Scientist: How does a small helical binder cover a largely greasy patch while also satisfying the polar groups scattered through it? That is the problem this site poses, on a heavy-metal chelation domain-containing protein from Pelotomaculum propionicicum.

The target sequence is: MPVGQLAKHIKSWNFFDAAIGLAAINSVINTPERIKQLSGIAASDHKQISVFDYFADMIKGKNVAVIGHFPGLEKLAESCQLSILDRLPKAGDYPDPACEYILPTQDFVFITASTLVNKTLPRLLELSRNAFTVLWGPSTPMTPVLFNYGIDMLYGTVVVAQQSTRQSVEEGGTRSTFEQVSAYKVSLETNKRVKIF

The starting minibinder, 88 residues long, is: SDELLEIIYDLLKYSIGLFLVFEYPDDIEDEGIKIESIEDVEEFLGDDGEELMEFLLEESEDMSIEDIAEFFSSSLSSFFKEEIKKRR

Modelled complex:
Amino acid sequence: MPVGQLAKHIKSWNFFDAAIGLAAINSVINTPERIKQLSGIAASDHKQISVFDYFADMIKGKNVAVIGHFPGLEKLAESCQLSILDRLPKAGDYPDPACEYILPTQDFVFITASTLVNKTLPRLLELSRNAFTVLWGPSTPMTPVLFNYGIDMLYGTVVVAQQSTRQSVEEGGTRSTFEQVSAYKVSLETNKRVKIF
Amino acid sequence: SDELLEIIYDLLKYSIGLFLVFEYPDDIEDEGIKIESIEDVEEFLGDDGEELMEFLLEESEDMSIEDIAEFFSSSLSSFFKEEIKKRR
Repeated sequence: MPVGQLAKHIKSWNFFDAAIGLAAINSVINTPERIKQLSGIAASDHKQISVFDYFADMIKGKNVAVIGHFPGLEKLAESCQLSILDRLPKAGDYPDPACEYILPTQDFVFITASTLVNKTLPRLLELSRNAFTVLWGPSTPMTPVLFNYGIDMLYGTVVVAQQSTRQSVEEGGTRSTFEQVSAYKVSLETNKRVKIF
Repeated sequence: SDELLEIIYDLLKYSIGLFLVFEYPDDIEDEGIKIESIEDVEEFLGDDGEELMEFLLEESEDMSIEDIAEFFSSSLSSFFKEEIKKRR
């Protein structure tokens, strides 16, 4: 790709355009059929718990950093050495300066997928290279391609659309069909052998 | 940064590979086309496919979300059908 065309693409990947681009990518990648192929089980059969509950026993007594916001996260500080880095930088490619000092010494690092939107993910991954690193949140692209970048686990969401039939009781009776949408928490780990397609 | 762009392009190429494998499985198999890696997707796209991807990104900059989805779907479907035909 010519350097001038690359620079043009960088200019179009701003916060708003990046969020739209990520949503479009995830609409193709994060499907029930794909997650079943990659993980071996249906999206609805994955444990429906938070990523932090999934890791609760593994992080006990460990140095843990979380980049992103999650309600009730402060409770984890009762069982681990928790650092919460939830401030987003102003326009730019660099994370909160505190990450430079905190992340290199962590056992576990949880990084919200919105860091693809605010463009801080590459630096965060480099700083977290000594930790078990989890990319999490509903914006997480659920693809093994990301394991090439120092991510050990993906913890995201897949939406399943189902048609339902309903019959109401009235004089004459009626039948209707509507679409029911369910969101399931799903995970992928780096050490599983899977075909990426 | 260059690192972020690399991640984004790999995600886009992965999305294209999924589209090829799941929307055109018989055409891919009948023509002996292998889509098993990102490198296979890059080979399928060629310079023309990469130019189309750049064009779509530029033209969609001012579109609504609904218009972007329709624009990408129709443009890529036409390109993929043409590329599969060329390999017959």

Colleague: All the structures and binding effects we discuss are computed, and none is measured. Each round compares one mutation with the template, meaning the best design so far.

Scientist: What does D to E at position 10, in the binder's first helix, do?

Colleague: Predicted affinity is about the same, so the template stays. D10 hydrogen-bonds to target Y149, whereas the longer glutamate rests against it. The pose shifts, and contacts elsewhere are both made and lost, perhaps cancelling out.

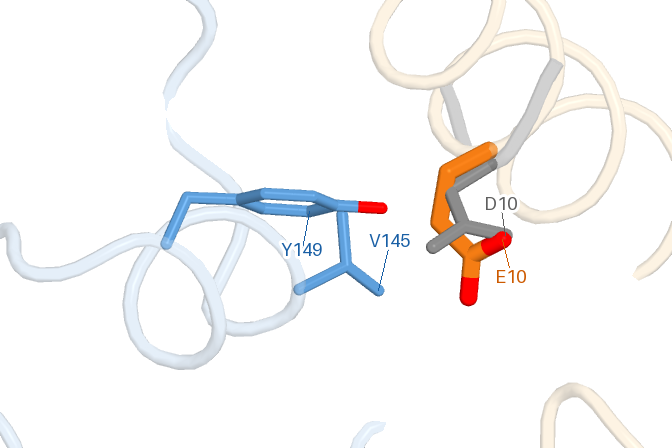
D to E at position 10 beside target V145 and Y149, with the old side chain gray, the new one orange and target residues blue. Each close-up shows one of several predicted models, with close polar atoms joined by dashes; the discussion ignores those that don't recur across predictions.

Scientist: And I to R at position 35, in a loop?

Colleague: The modelled interface deteriorates sharply, and isoleucine stays. I35 lies against target F197, but with arginine the binder cannot be placed reliably. A charged group probably suits this hydrophobic contact poorly.

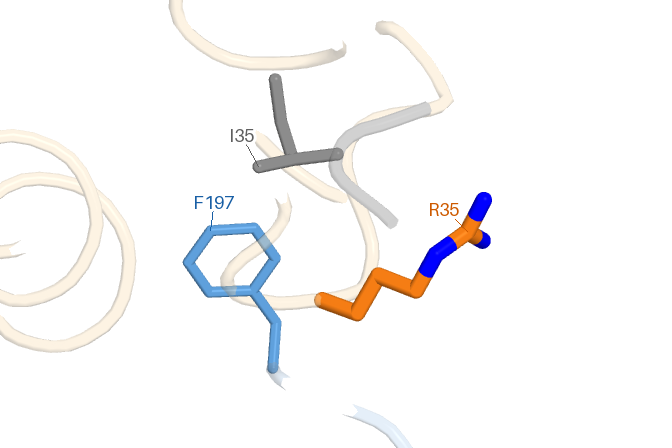
I to R at position 35 near target F197, with the variant laid onto the template's pose.

Scientist: What about I to V at position 38, in helix 3?

Colleague: The predicted effect is neutral, so it is not adopted. I38 sits against target V145 and I196. Valine, one carbon smaller, only grazes those two and F197 in a shifted pose, which suggests that close packing here is dispensable.

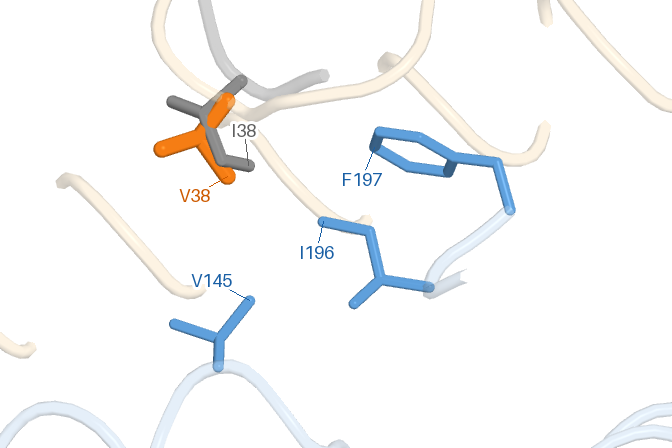
I to V at position 38, with target V145, I196 and F197.

Scientist: Back in helix 1, how does L to F at position 4 fare?

Colleague: Expected affinity hardly moves, and the template stands. L4 touches target K119 and P122, and the ring also reaches L116. As the pose shifts, binder F19 meets target W13 while binder I65 leaves target I20.

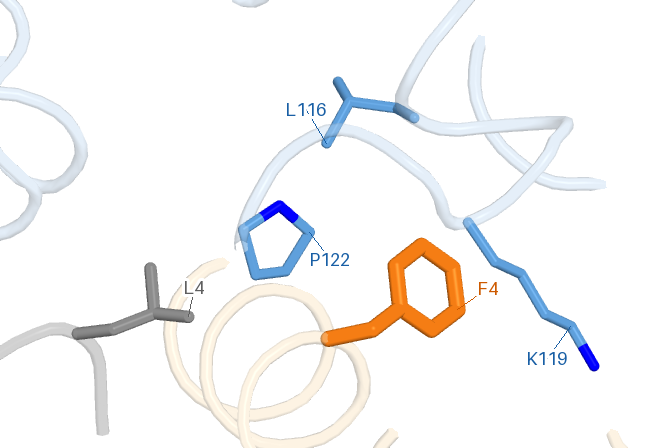
L to F at position 4 with target L116, K119 and P122, the old binder laid onto the new pose.

Scientist: And L to I at position 4?

Colleague: Predicted affinity is higher, and this becomes the template. Isoleucine also adds target L116 to K119 and P122. The pose moves, bringing binder F22 onto target F197 and binder I68 onto target A24, while binder L18 leaves target V28. Since phenylalanine reaches L116 without benefit, that contact alone is no explanation. The compact, branched shape may seat the helix better.

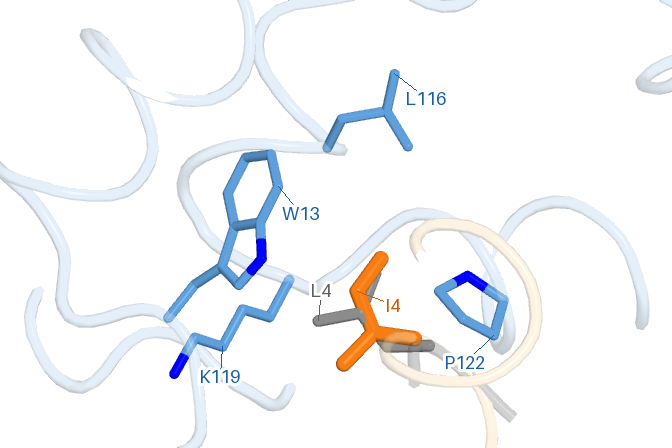
L to I at position 4, with target W13, L116, K119 and P122.

Scientist: What comes of I to V at position 35?

Colleague: The modelled interface holds level, and the template keeps isoleucine. Valine still leans on target F197, so a smaller hydrophobic side chain apparently suffices.

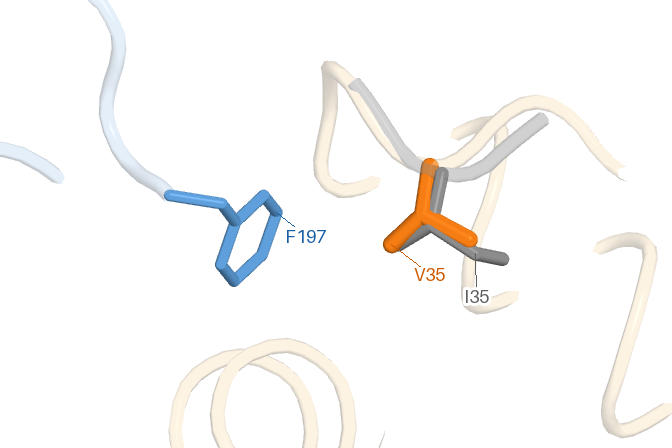
I to V at position 35, beside target F197.

Scientist: How about S to K at position 73, in helix 5?

Colleague: That is expected to help, and it is carried forward. Neither residue touches the target steadily in this round. Elsewhere, binder Y14 regains the hydrogen bond to target R34 seen in the starting design, while binder V21 and F22 lose target F197. The benefit may be indirect.

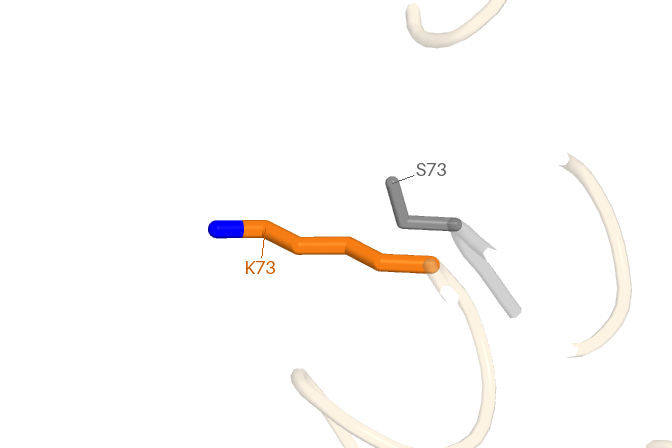
S to K at position 73, with no target residue near enough to draw.

Scientist: What does I to L at position 28, in helix 2, do?

Colleague: It leaves predicted affinity essentially unchanged and is set aside. Both isomers are hydrophobic, and neither has a lasting contact with the target.

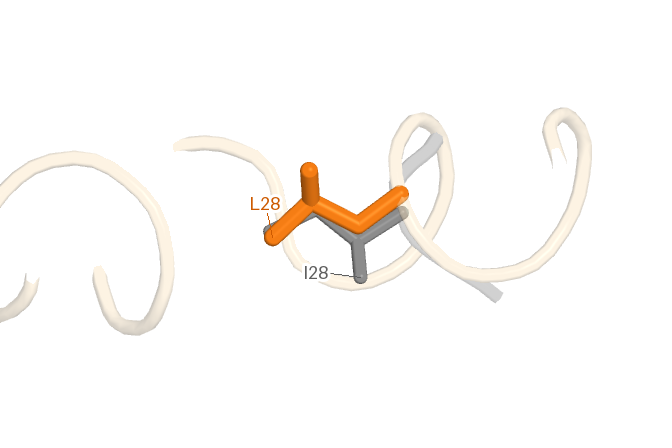
I to L at position 28, with no target residue within drawing range.

Scientist: And E to R at position 83, in helix 5?

Colleague: No real change is predicted, so the template remains. The charge reverses at a position where neither side chain engages the target, and binder L57 loses its contact with target W13.

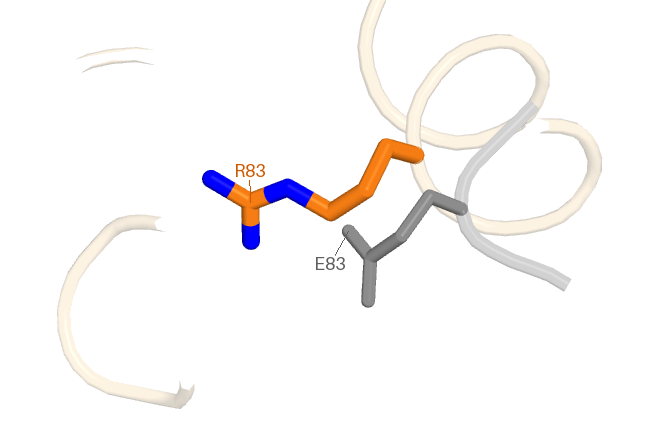
E to R at position 83, with no target residue close enough to show.

Scientist: What happens with I to T at position 7, in helix 1?

Colleague: Predicted affinity is far lower, and the mutation is dropped. I7 presses against target Y149, whereas the threonine variant has no dependable binding orientation. Threonine keeps the branching but is smaller and carries a hydroxyl, so the site probably needs nonpolar bulk.

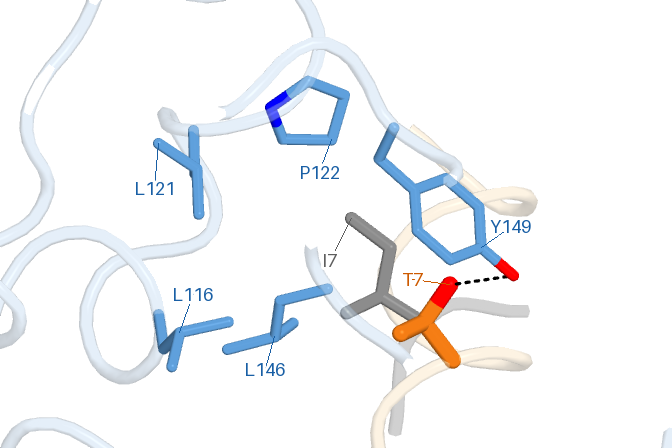
I to T at position 7, with target L116, L121, P122, L146 and Y149.

Scientist: What about E to K at position 83?

Colleague: The predicted effect is positive, giving a new template. Like glutamate, lysine makes no steady target contact, though binder S15 gains target I29 and binder I68 gains target I20. Arginine reverses the same charge without benefit, so neither charge alone nor direct contact explains this.

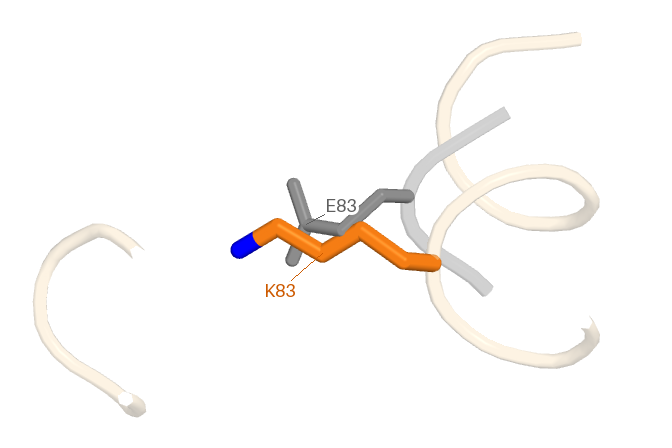
E to K at position 83, with no target residue near enough to appear.

Scientist: In helix 4, how does M to K at position 53 fare?

Colleague: The modelled interface improves, and K53 joins the template. Methionine has no stable partner on the target, while lysine lies against F16, as its long hydrocarbon stem allows. Binder I8, Y9 and L12 also close around that ring. Binder L57 loses target W13, and binder E61 no longer sits near the like charge of target D17. Better burial of F16 and less repulsion could both contribute.

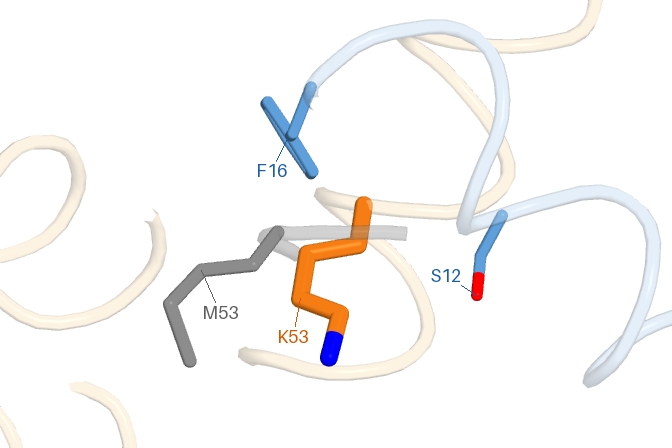
M to K at position 53, with target S12 and F16.

Scientist: And S to L at position 15, in helix 1?

Colleague: It is expected to reduce affinity greatly, so serine stays. Both residues touch target I25, V28 and I29. With leucine, however, binder I8, Y9 and L12 all lose target F16, despite new contacts such as binder I8 with target W13. The surroundings are hydrophobic, but the extra bulk may push the helix out of position.

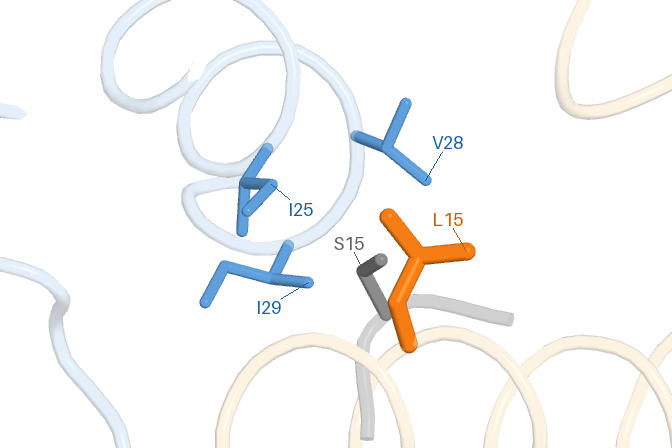
S to L at position 15, with target I25, V28 and I29.

Scientist: What does I to S at position 35 do?

Colleague: The predicted effect is strongly negative, and the template is retained. Isoleucine covers target F197, while the serine variant yields no trustworthy pose. With valine tolerated and both arginine and serine disfavored, hydrophobic character looks like the requirement.

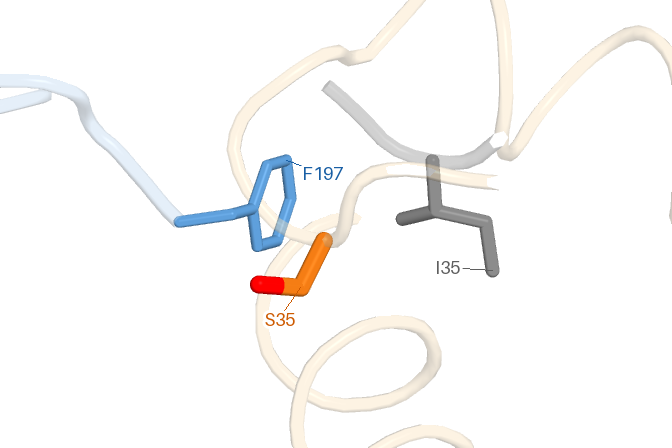
I to S at position 35 near target F197, with the variant superimposed on the template's pose.

Scientist: And K to L at position 53?

Colleague: Predicted affinity is much the same, so lysine remains. Leucine gives up the contact with target F16, as does binder Y9. Lysine's charge and direct contact therefore seem unnecessary, and its advantage over methionine may lie in how neighboring residues settle.

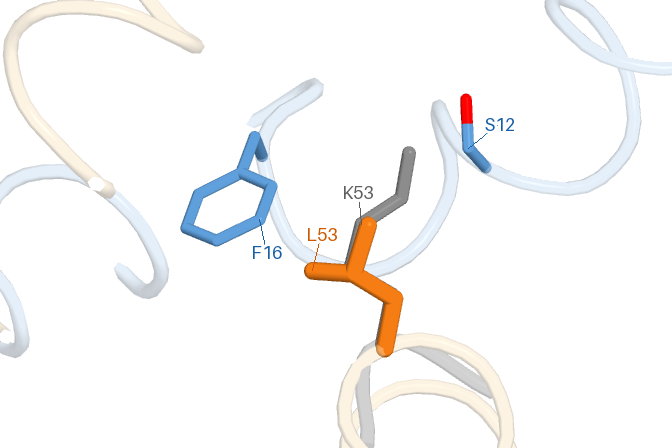
K to L at position 53, with target S12 and F16.

Scientist: Which design is best overall?

Colleague: The one combining L to I at position 4, M to K at position 53, S to K at position 73 and E to K at position 83. Its predicted affinity is far higher than the starting design's, and its interface is modelled with confidence. In this complex, binder K73 does touch target S27 and V28.

Its sequence is: SDEILEIIYDLLKYSIGLFLVFEYPDDIEDEGIKIESIEDVEEFLGDDGEELKEFLLEESEDMSIEDIAEFFKSSLSSFFKEKIKKRR

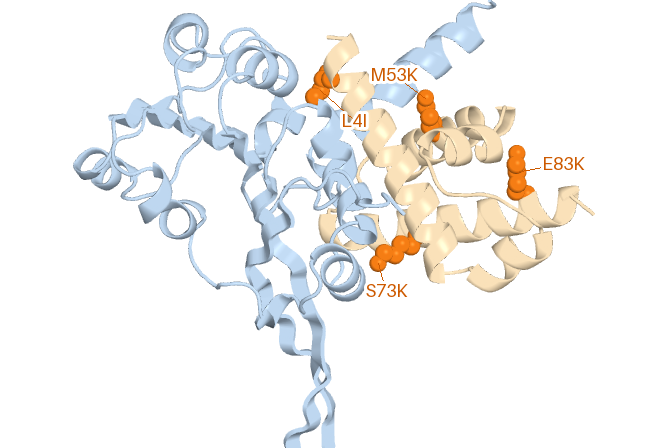
The whole final complex, with the target pale blue, the binder pale orange and side chains that differ from the start as orange spheres.

Scientist: So what does this target want from a binder?

Colleague: The predictions favor a mostly hydrophobic face on helix 1. Binder I4 meets target L116, K119 and P122, binder I7 meets target Y149, and binder L11 sits among target I25, L116, P141 and L146. Binder I8, Y9 and L12 surround target F16. Hydrogen bonds run from binder D10 to target Y149, and from binder Y14 to target R34 and the I196 backbone, although the D10 bond appears replaceable. Beyond that helix, binder I35 and V41 cover target F197, and binder I68 lies on target F15, I20 and A24.

Among the binder side chains compared, the predictions favor isoleucine at 4 and 7, isoleucine or valine at 35, and the small serine at 15. Lysine or leucine serves at 53, and lysine is preferred at 73 and 83 for less certain reasons. They argue against polar or charged replacements at 35, a smaller polar residue at 7, and added bulk at 15, however greasy its surroundings look.